# Editing a minibinder against RumA

The target was the 23S rRNA (uracil-5-)-methyltransferase RumA from Thermodesulfobacteriota.

Target sequence: MHVGEKSCSLSWSGGCFSQVNPGQNEQLIRLVCDLAGALSRDLSGKTVLDLYCGMGNFSIPLGLCGGTVTGIEGNRESIRWAEKNAQQTGILARFLVADVRAALKQLVNQGEKVDCILLDPPRSGVGKDIILLSRLEPEKIIYVSCDPATLARDLNLLRPHGYVVTQVVPVDMFPQTSHVESVVLLERG

Starting binder: MIRIRLDGKKNPHKGAIVAVEYFALYKKLKEIKLKMEDPEGNPEEVRKEIEEANKKFEEIIKLAQ

Predicted complex (target, then binder):
Amino acid sequence: MHVGEKSCSLSWSGGCFSQVNPGQNEQLIRLVCDLAGALSRDLSGKTVLDLYCGMGNFSIPLGLCGGTVTGIEGNRESIRWAEKNAQQTGILARFLVADVRAALKQLVNQGEKVDCILLDPPRSGVGKDIILLSRLEPEKIIYVSCDPATLARDLNLLRPHGYVVTQVVPVDMFPQTSHVESVVLLERG
Amino acid sequence: MIRIRLDGKKNPHKGAIVAVEYFALYKKLKEIKLKMEDPEGNPEEVRKEIEEANKKFEEIIKLAQ
């Protein structure tokens, strides 16, 4: 199976793509769930949009915490696995094979609103289309980033639209490398 | 790992700056840790890098306030 886009960018050195360390991935998942509000028992009744969801690494735990999850990913094989994994857990989730930008435009045009957006984009980030997230009016945006330059650009694009950074948490997903992920919480200002 | 909390309403333009600076600092701390574990490493160089990292962390915290 092709390793996900984020793993490839973080593990340029090769051979390290095979698996994310389960302990480090669990810590990242727990952090994301905490930032989404799940540790205070309140994803029941909350809608969650998981952009670049891959095989459901965050979608599935968020659904287990009670969230109603929509996952969007461009890679068809990743979505096939996300659906299989979700079926085995019994969560209520839907997964869409789509270009993330196109799917965002469609959701905005349909007047969709969500409570929480999680995004884990490739190294290139989102760019100007990240502004579309504000049109969905989430209370929280959780941005998982592997690239400080595209992170800064994307955060600055969201700021005029009412989303401000309230938490910054670096995460050591790959102890054998110098690469770091940063998880950023944005809230409506 | 220390979570940095910000009052984004007071200084909304500082959030991206803090995020980038802390990202860079954490990468530097990982490099220092590898140097500390290197038997061929230079302890004086590592000590100076730790001092610089602590000063940078204080600057980032101050910026976040």
């Amino acid at each position: 199976m092709h390793v996900g886009e984020k793993s490839c960018s973080l593990s340029w050195s090769g051979g390290c793509f095979s698996q994310v360390n389960p302990g480090q991935n669990e810590q990242l998942i727990r952090l994301v769930c905490d930032l989404a509000g799940a540790l205070s028992r309140d994803l029941s009744g909350k809608t969650v949009l998981d952009l670049y969801c891959g095989m459901g690494n965050f979608s599935i735990p968020l659904g287990l915490c009670g969230g109603t999850v929509t996952g969007i990913e461009g890679n068809r094989e990743s979505i096939r696995w996300a659906e299989k994994n979700a079926q085995q857990t019994g969560i209520l989730a839907r997964f869409l094979v789509a270009d993330v930008r196109a799917a965002l435009k469609q959701l905005v045009n349909q007047g969709e609103k969500v409570d929480c957006i999680l995004l884990d984009p490739p190294r290139s980030g989102v760019g100007k289309d990240i502004i579309l997230l504000s049109r969905l009016e989430p209370e929280k945006i959780i941005y998982v980033s592997c690239d400080p330059a595209t992170l800064a650009r994307d955060l600055n694009l969201l700021r005029p639209h009412g989303y401000v950074v309230t938490q910054v948490v670096p995460v050591d997903m790959f102890p054998q490398t110098s690469h770091v992920e940063s998880v950023v919480l944005l809230e409506r200002g | 790992m220390i979570r940095i909390r910000l009052d984004g309403k007071k200084n909304p333009h500082k959030g991206a700056i803090v995020a980038v600076e802390y990202f860079a600092l954490y990468k530097k701390l990982k490099e220092i840790k590898l140097k500390m574990e290197d038997p061929e490493g230079n302890p004086e160089e590592v000590r100076k890098e730790i001092e610089e990292a602590n000063k940078k962390f204080e600057e980032i915290i101050k910026l976040a306030q």

All structures and binding effects here were computed, and only experiments could confirm them.

## E31N

The starting binder served as the template, the best design so far. Its E31, in the first helix, grazed target S178. With E31N, predicted affinity held steady and the template stayed. Asparagine made the same marginal contact, suggesting that the charge contributed little.

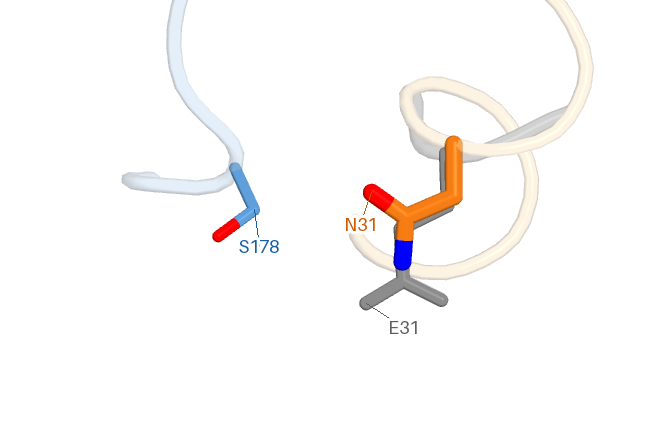
E31N beside target S178, with the old side chain in gray, the new one in orange and the target in blue. Only one of the repeated predictions is pictured each time, with dashes for its possible hydrogen bonds; only those that persist from model to model count as bonds in the text.

## I4P, Y22W and K30H

In the binder's strand, I4 shared a backbone hydrogen bond with target V168. In the first helix, Y22 lay against target V168 and P170, while K30 formed a salt bridge with target D172 and hydrogen-bonded to the backbone of F174, T177 and H179. Predicted affinity fell, and the edits were dropped. No reliable pose emerged. Proline lacks a backbone NH, tryptophan needs more room and histidine is usually neutral, so any edit could have been responsible.

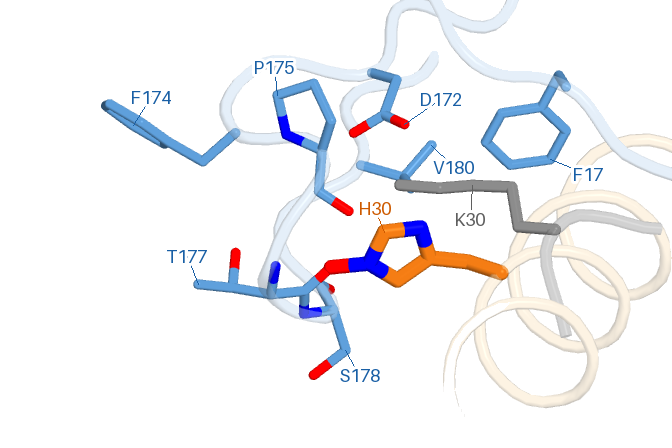
K30H among target D172, F174, P175 and T177.

## F23H

Binder F23, midway along the first helix, rested on target S145, C146, D147, P148, V180 and S182. Predicted affinity rose with histidine, making this variant the template. H23 still packed against P148 and V180, and now hydrogen-bonded to S182. A smaller, polar ring probably suited this partly polar patch better.

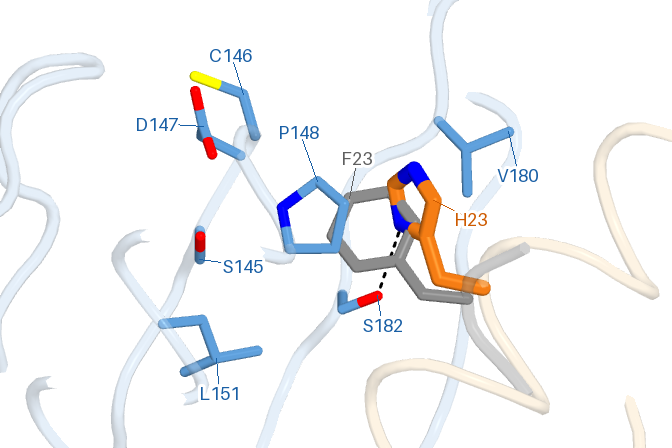
F23H with target P148, V180 and S182.

## G8A, A19R and K30L

Binder G8, in a loop, brushed target V164 and V165. In the first helix, A19 sat against target V168 and K30 paired with target D172. Predicted affinity fell sharply, so the template stood. The complex could not be modelled confidently. Arginine may have crowded V168, and leucine could offer neither lysine's charge nor its side-chain hydrogen bonds, but these effects were not separated.

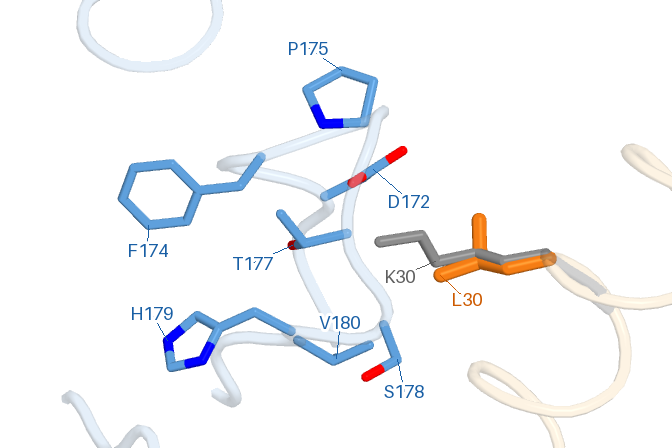
K30L, overlaid on the earlier design's pose, near target D172, F174, T177 and H179.

## L6I, H13E and Y26F

Binder L6 packed against target T166 and paired with its backbone. In the first helix, H13 touched target R159, and Y26 covered target P170, V171, D172 and V180. Predicted affinity rose, and all three edits entered the template. I6 and F26 kept their predecessors' contacts, while E13 only skimmed R159. Isoleucine's preference for strands, or glutamate's charge near arginine, may have helped, but the contacts did not single out a cause.

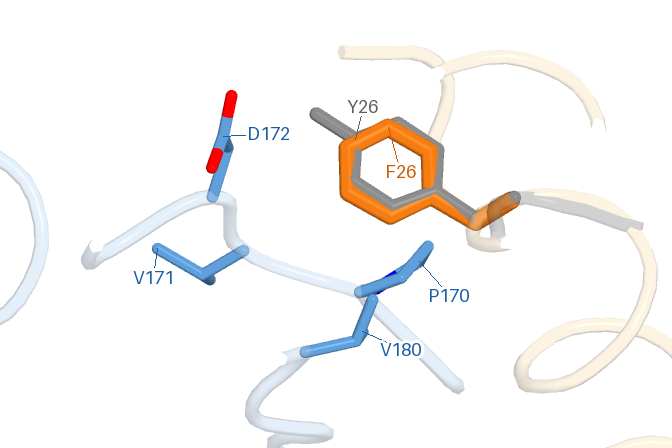
Y26F against target P170, V171, D172 and V180.

## M1V, I4Q and I6A

Binder M1 lay on target P170, while I4 and I6 paired with the backbone of target V168 and T166. A large fall in predicted affinity followed, and the variant was discarded. Its pose was uncertain. Removing both isoleucines may have weakened the strand, although M1V could also have contributed.

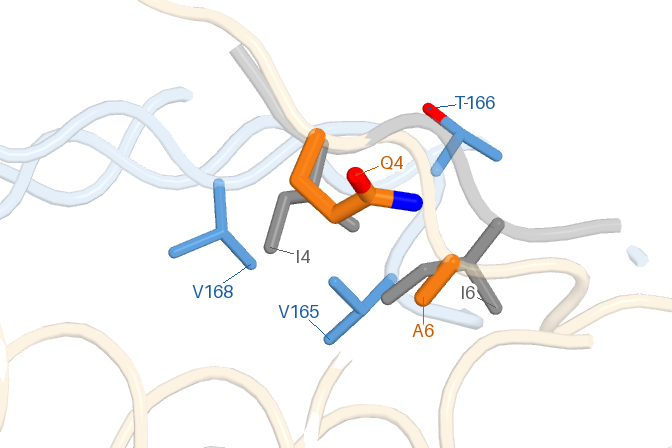
I6A and I4Q beside target V165, T166 and V168.

## A16R

Binder A16, in the first helix, nestled against target A152 and L155. Arginine made predicted affinity fall steeply, so alanine stayed. R16 kept those neighbors and reached target N156, while binder V20 shifted from target P148 to A152. The long, charged side chain probably disturbed a close fit between helices, despite touching more of the target.

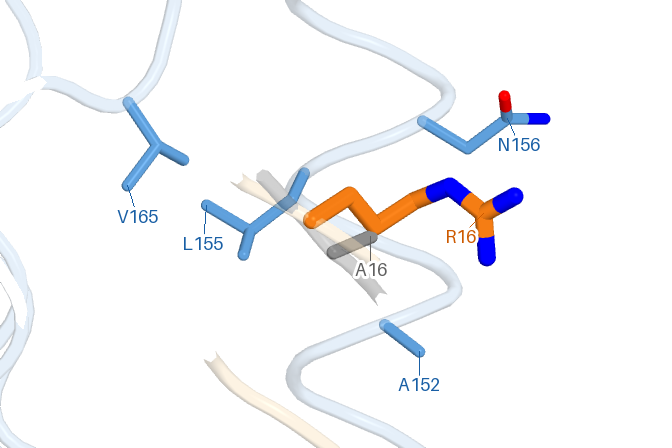
A16R with target A152, L155 and N156.

## A24E

Binder A24, also in the first helix, had no lasting contact with the target. Predicted affinity rose with glutamate, which was carried forward. E24 merely grazed target P148, too little to explain the gain.

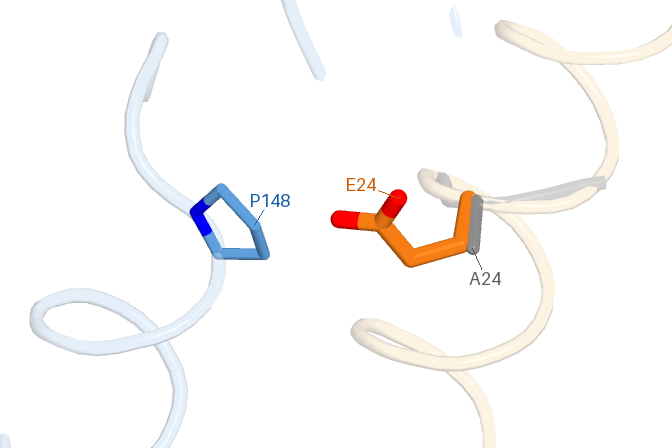
A24E near target P148.

## L34F

Further along that helix, binder L34 made no consistent target contact. L34F left predicted affinity about level and was not adopted. The ring reached target Q176, but that contact alone apparently added little.

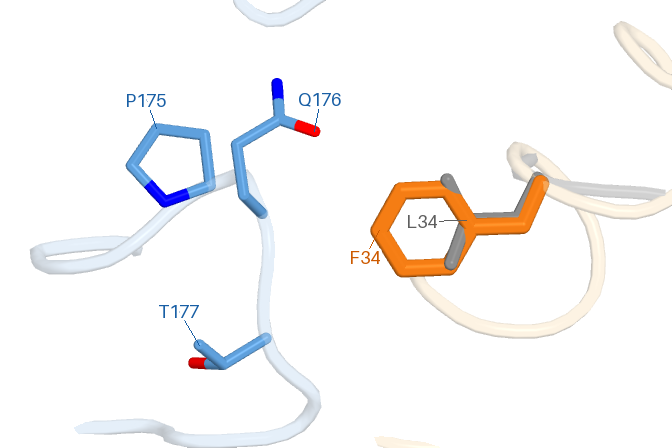
L34F near target P175, Q176 and T177, with the old binder overlaid on the new pose.

## I2L

Near the binder's N-terminus, I2 lightly touched target V168 and P170. Predicted affinity hardly moved with leucine, and the template remained. L2 made the same faint contacts, as might be expected of a similar side chain at the interface's edge.

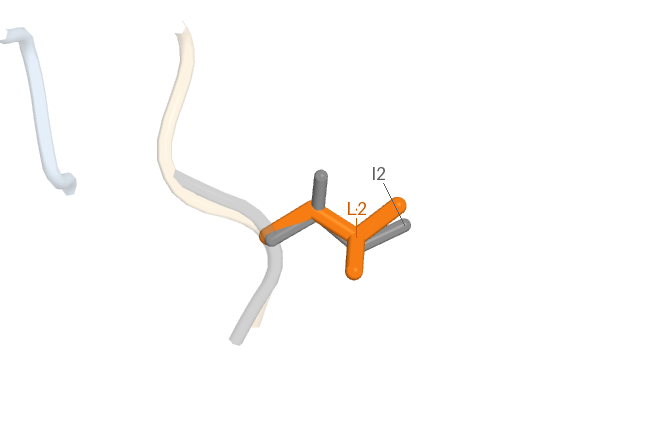
I2L, with no target residue close enough to be drawn.

## G8A, L34F and N42D

Binder G8 skimmed target V164 and V165, while L34 and the loop residue N42 had no steady partners. Predicted affinity was essentially unchanged, so none was kept. A8 packed against V164, F34 met target Q176, and D42 stayed clear. Since G8A was tolerated here, A19R or K30L more likely caused the earlier steep fall.

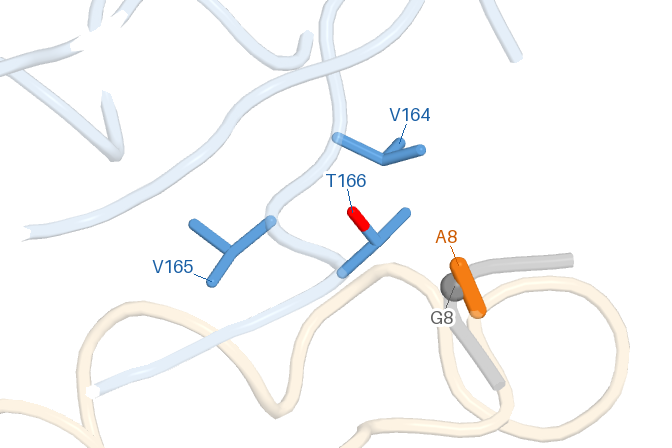
G8A beside target V164, V165 and T166.

## R3Q

Just before the strand, binder R3 formed a salt bridge with target D34, hydrogen-bonded to Q167 and lay across V169. Predicted affinity fell with glutamine, and arginine was retained. Q3 only brushed target V169 through D172. The strand slipped by two residues: binder R5 took over D34, and I6 replaced I4 opposite V168. R3's charge had probably helped hold the strand in register.

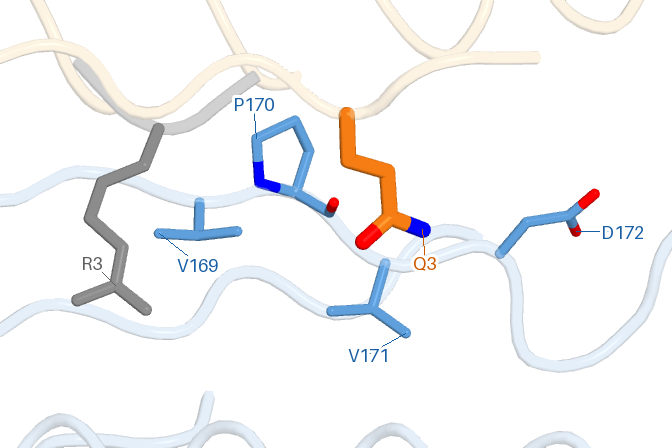
R3Q near target V169 through D172, with the old binder overlaid on the new pose.

## G41S

Binder G41 sat in the loop between the helices, without regular target contact. Serine made no real difference to predicted affinity and was set aside. It too stayed off the target, which likely explained the indifference.

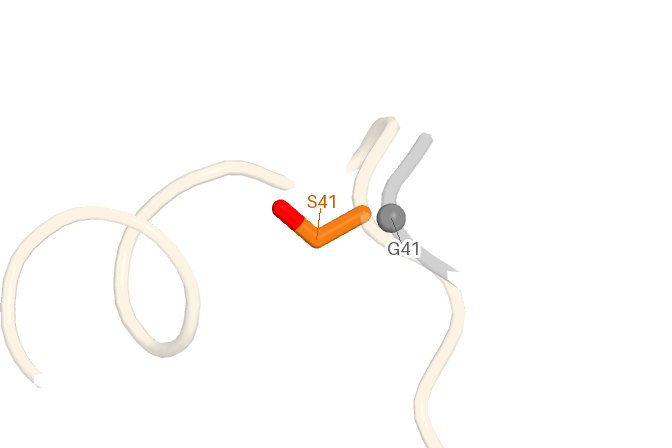
G41S, with no target residue within drawing range.

## E31K

Binder E31 still grazed target S178. Reversing its charge left predicted affinity flat and the template intact. K31 lost even that light touch. Together with E31N, this suggested a permissive position.

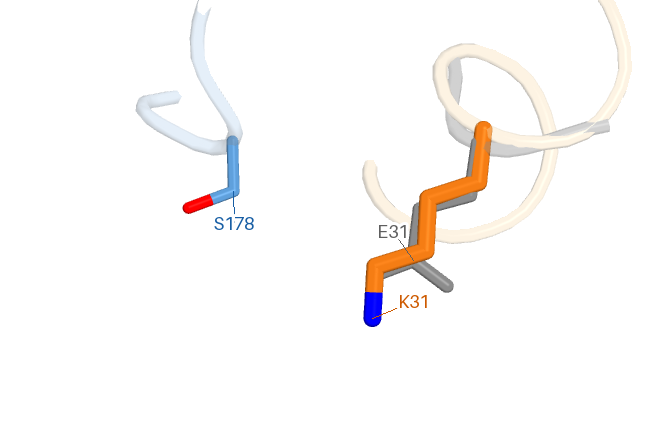
E31K near target S178.

## I2P, L34F and F57Y

Binder I2 brushed target V168 and P170, while neither L34 nor F57, in the second helix, had a stable target contact. Predicted affinity rose, and the variant became the template. F34 now packed against target T177 as well as Q176, whereas P2 and Y57 had no steady partners. L34F alone had been neutral, so the gain probably required at least one of the other edits, perhaps acting through the binder's shape.

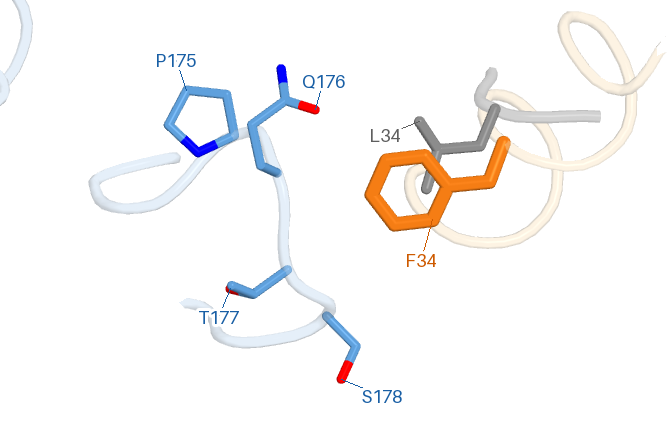
L34F with target P175, Q176, T177 and S178.

## I4W

Binder I4 held the strand to target V168 through its backbone. With tryptophan, predicted affinity fell a long way, and the edit was rejected. The hydrogen bond survived, so the contacts did not explain the loss. Isoleucine's compact, branched shape may have supported the strand better.

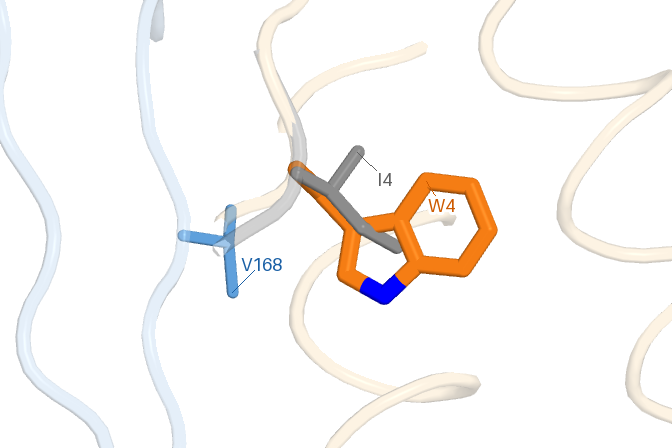
I4W beside target V168.

## K30H

Binder K30 paired with target D172 and hydrogen-bonded to the backbone of F174, T177 and H179. Histidine on its own made predicted affinity fall, so lysine stayed. H30 packed against target P175 and T177 and bonded to their backbone, but the salt bridge was gone. The shorter, mostly uncharged ring seemed a poor substitute for lysine's amine.

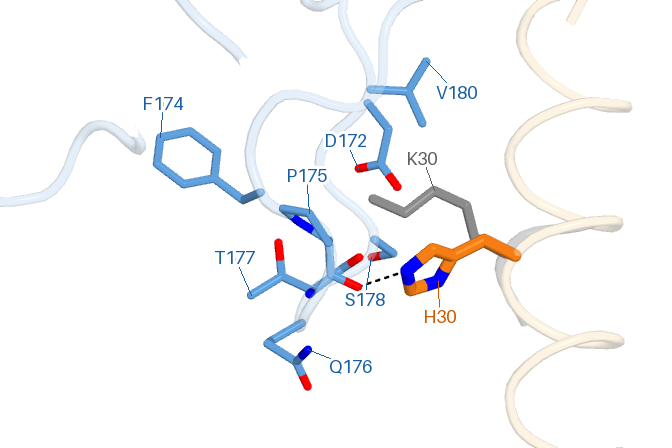
K30H with target D172, P175 and T177.

## K30Y

Binder K30 again started out paired with target D172 and the adjoining loop backbone. Predicted affinity fell with tyrosine, leaving the template as it was. Y30 packed against target D172 and P175 through S178, and hydrogen-bonded to the backbone of P175, Q176 and T177. This broader contact apparently could not replace the positive charge.

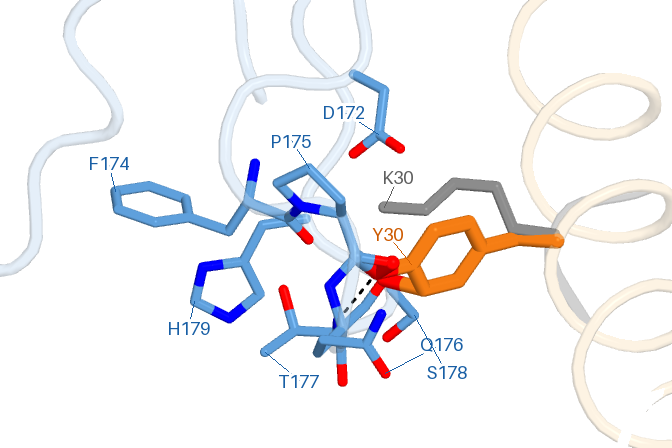
K30Y among target D172 and P175 through S178.

## The final design

The best design carried I2P, L6I, H13E, F23H, A24E, Y26F, L34F and F57Y. Its predicted affinity was far above the starting binder's, and its interface was modelled with confidence.

Final sequence: MPRIRIDGKKNPEKGAIVAVEYHELFKKLKEIKFKMEDPEGNPEEVRKEIEEANKKYEEIIKLAQ

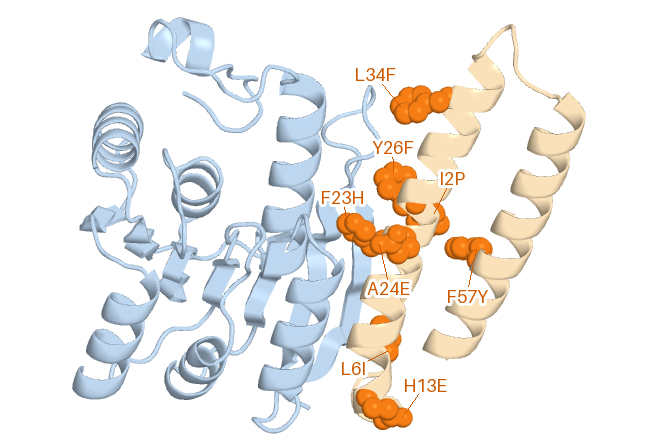
The final complex, with the target in pale blue, the binder in pale orange and the side chains that differ from the start as orange spheres.

## What the predictions favored

The predictions favored a binder strand paired with target T166 and V168, with isoleucine at binder positions 4 and 6. Binder R3 appeared to fix its register through target D34.

Along the binder's first helix, they favored a small residue at 16 against target A152 and L155, and histidine at 23 bonding to target S182. Binder A19, V20, Y22 and F26 supplied packing across target P148, V168, P170 and V180, though none was tested alone. Position 30 preferred lysine, whose amine could engage both target D172 and the neighboring backbone. Glutamate at 24 helped for unclear reasons, F34 accompanied a gain only in combination, and positions 31 and 41 tolerated the changes tried.

The edits to avoid, by these predictions, were bulky replacements at binder positions 4 and 16 and removal of the positive charge at 3 or 30, even when the new side chain touched more of the target.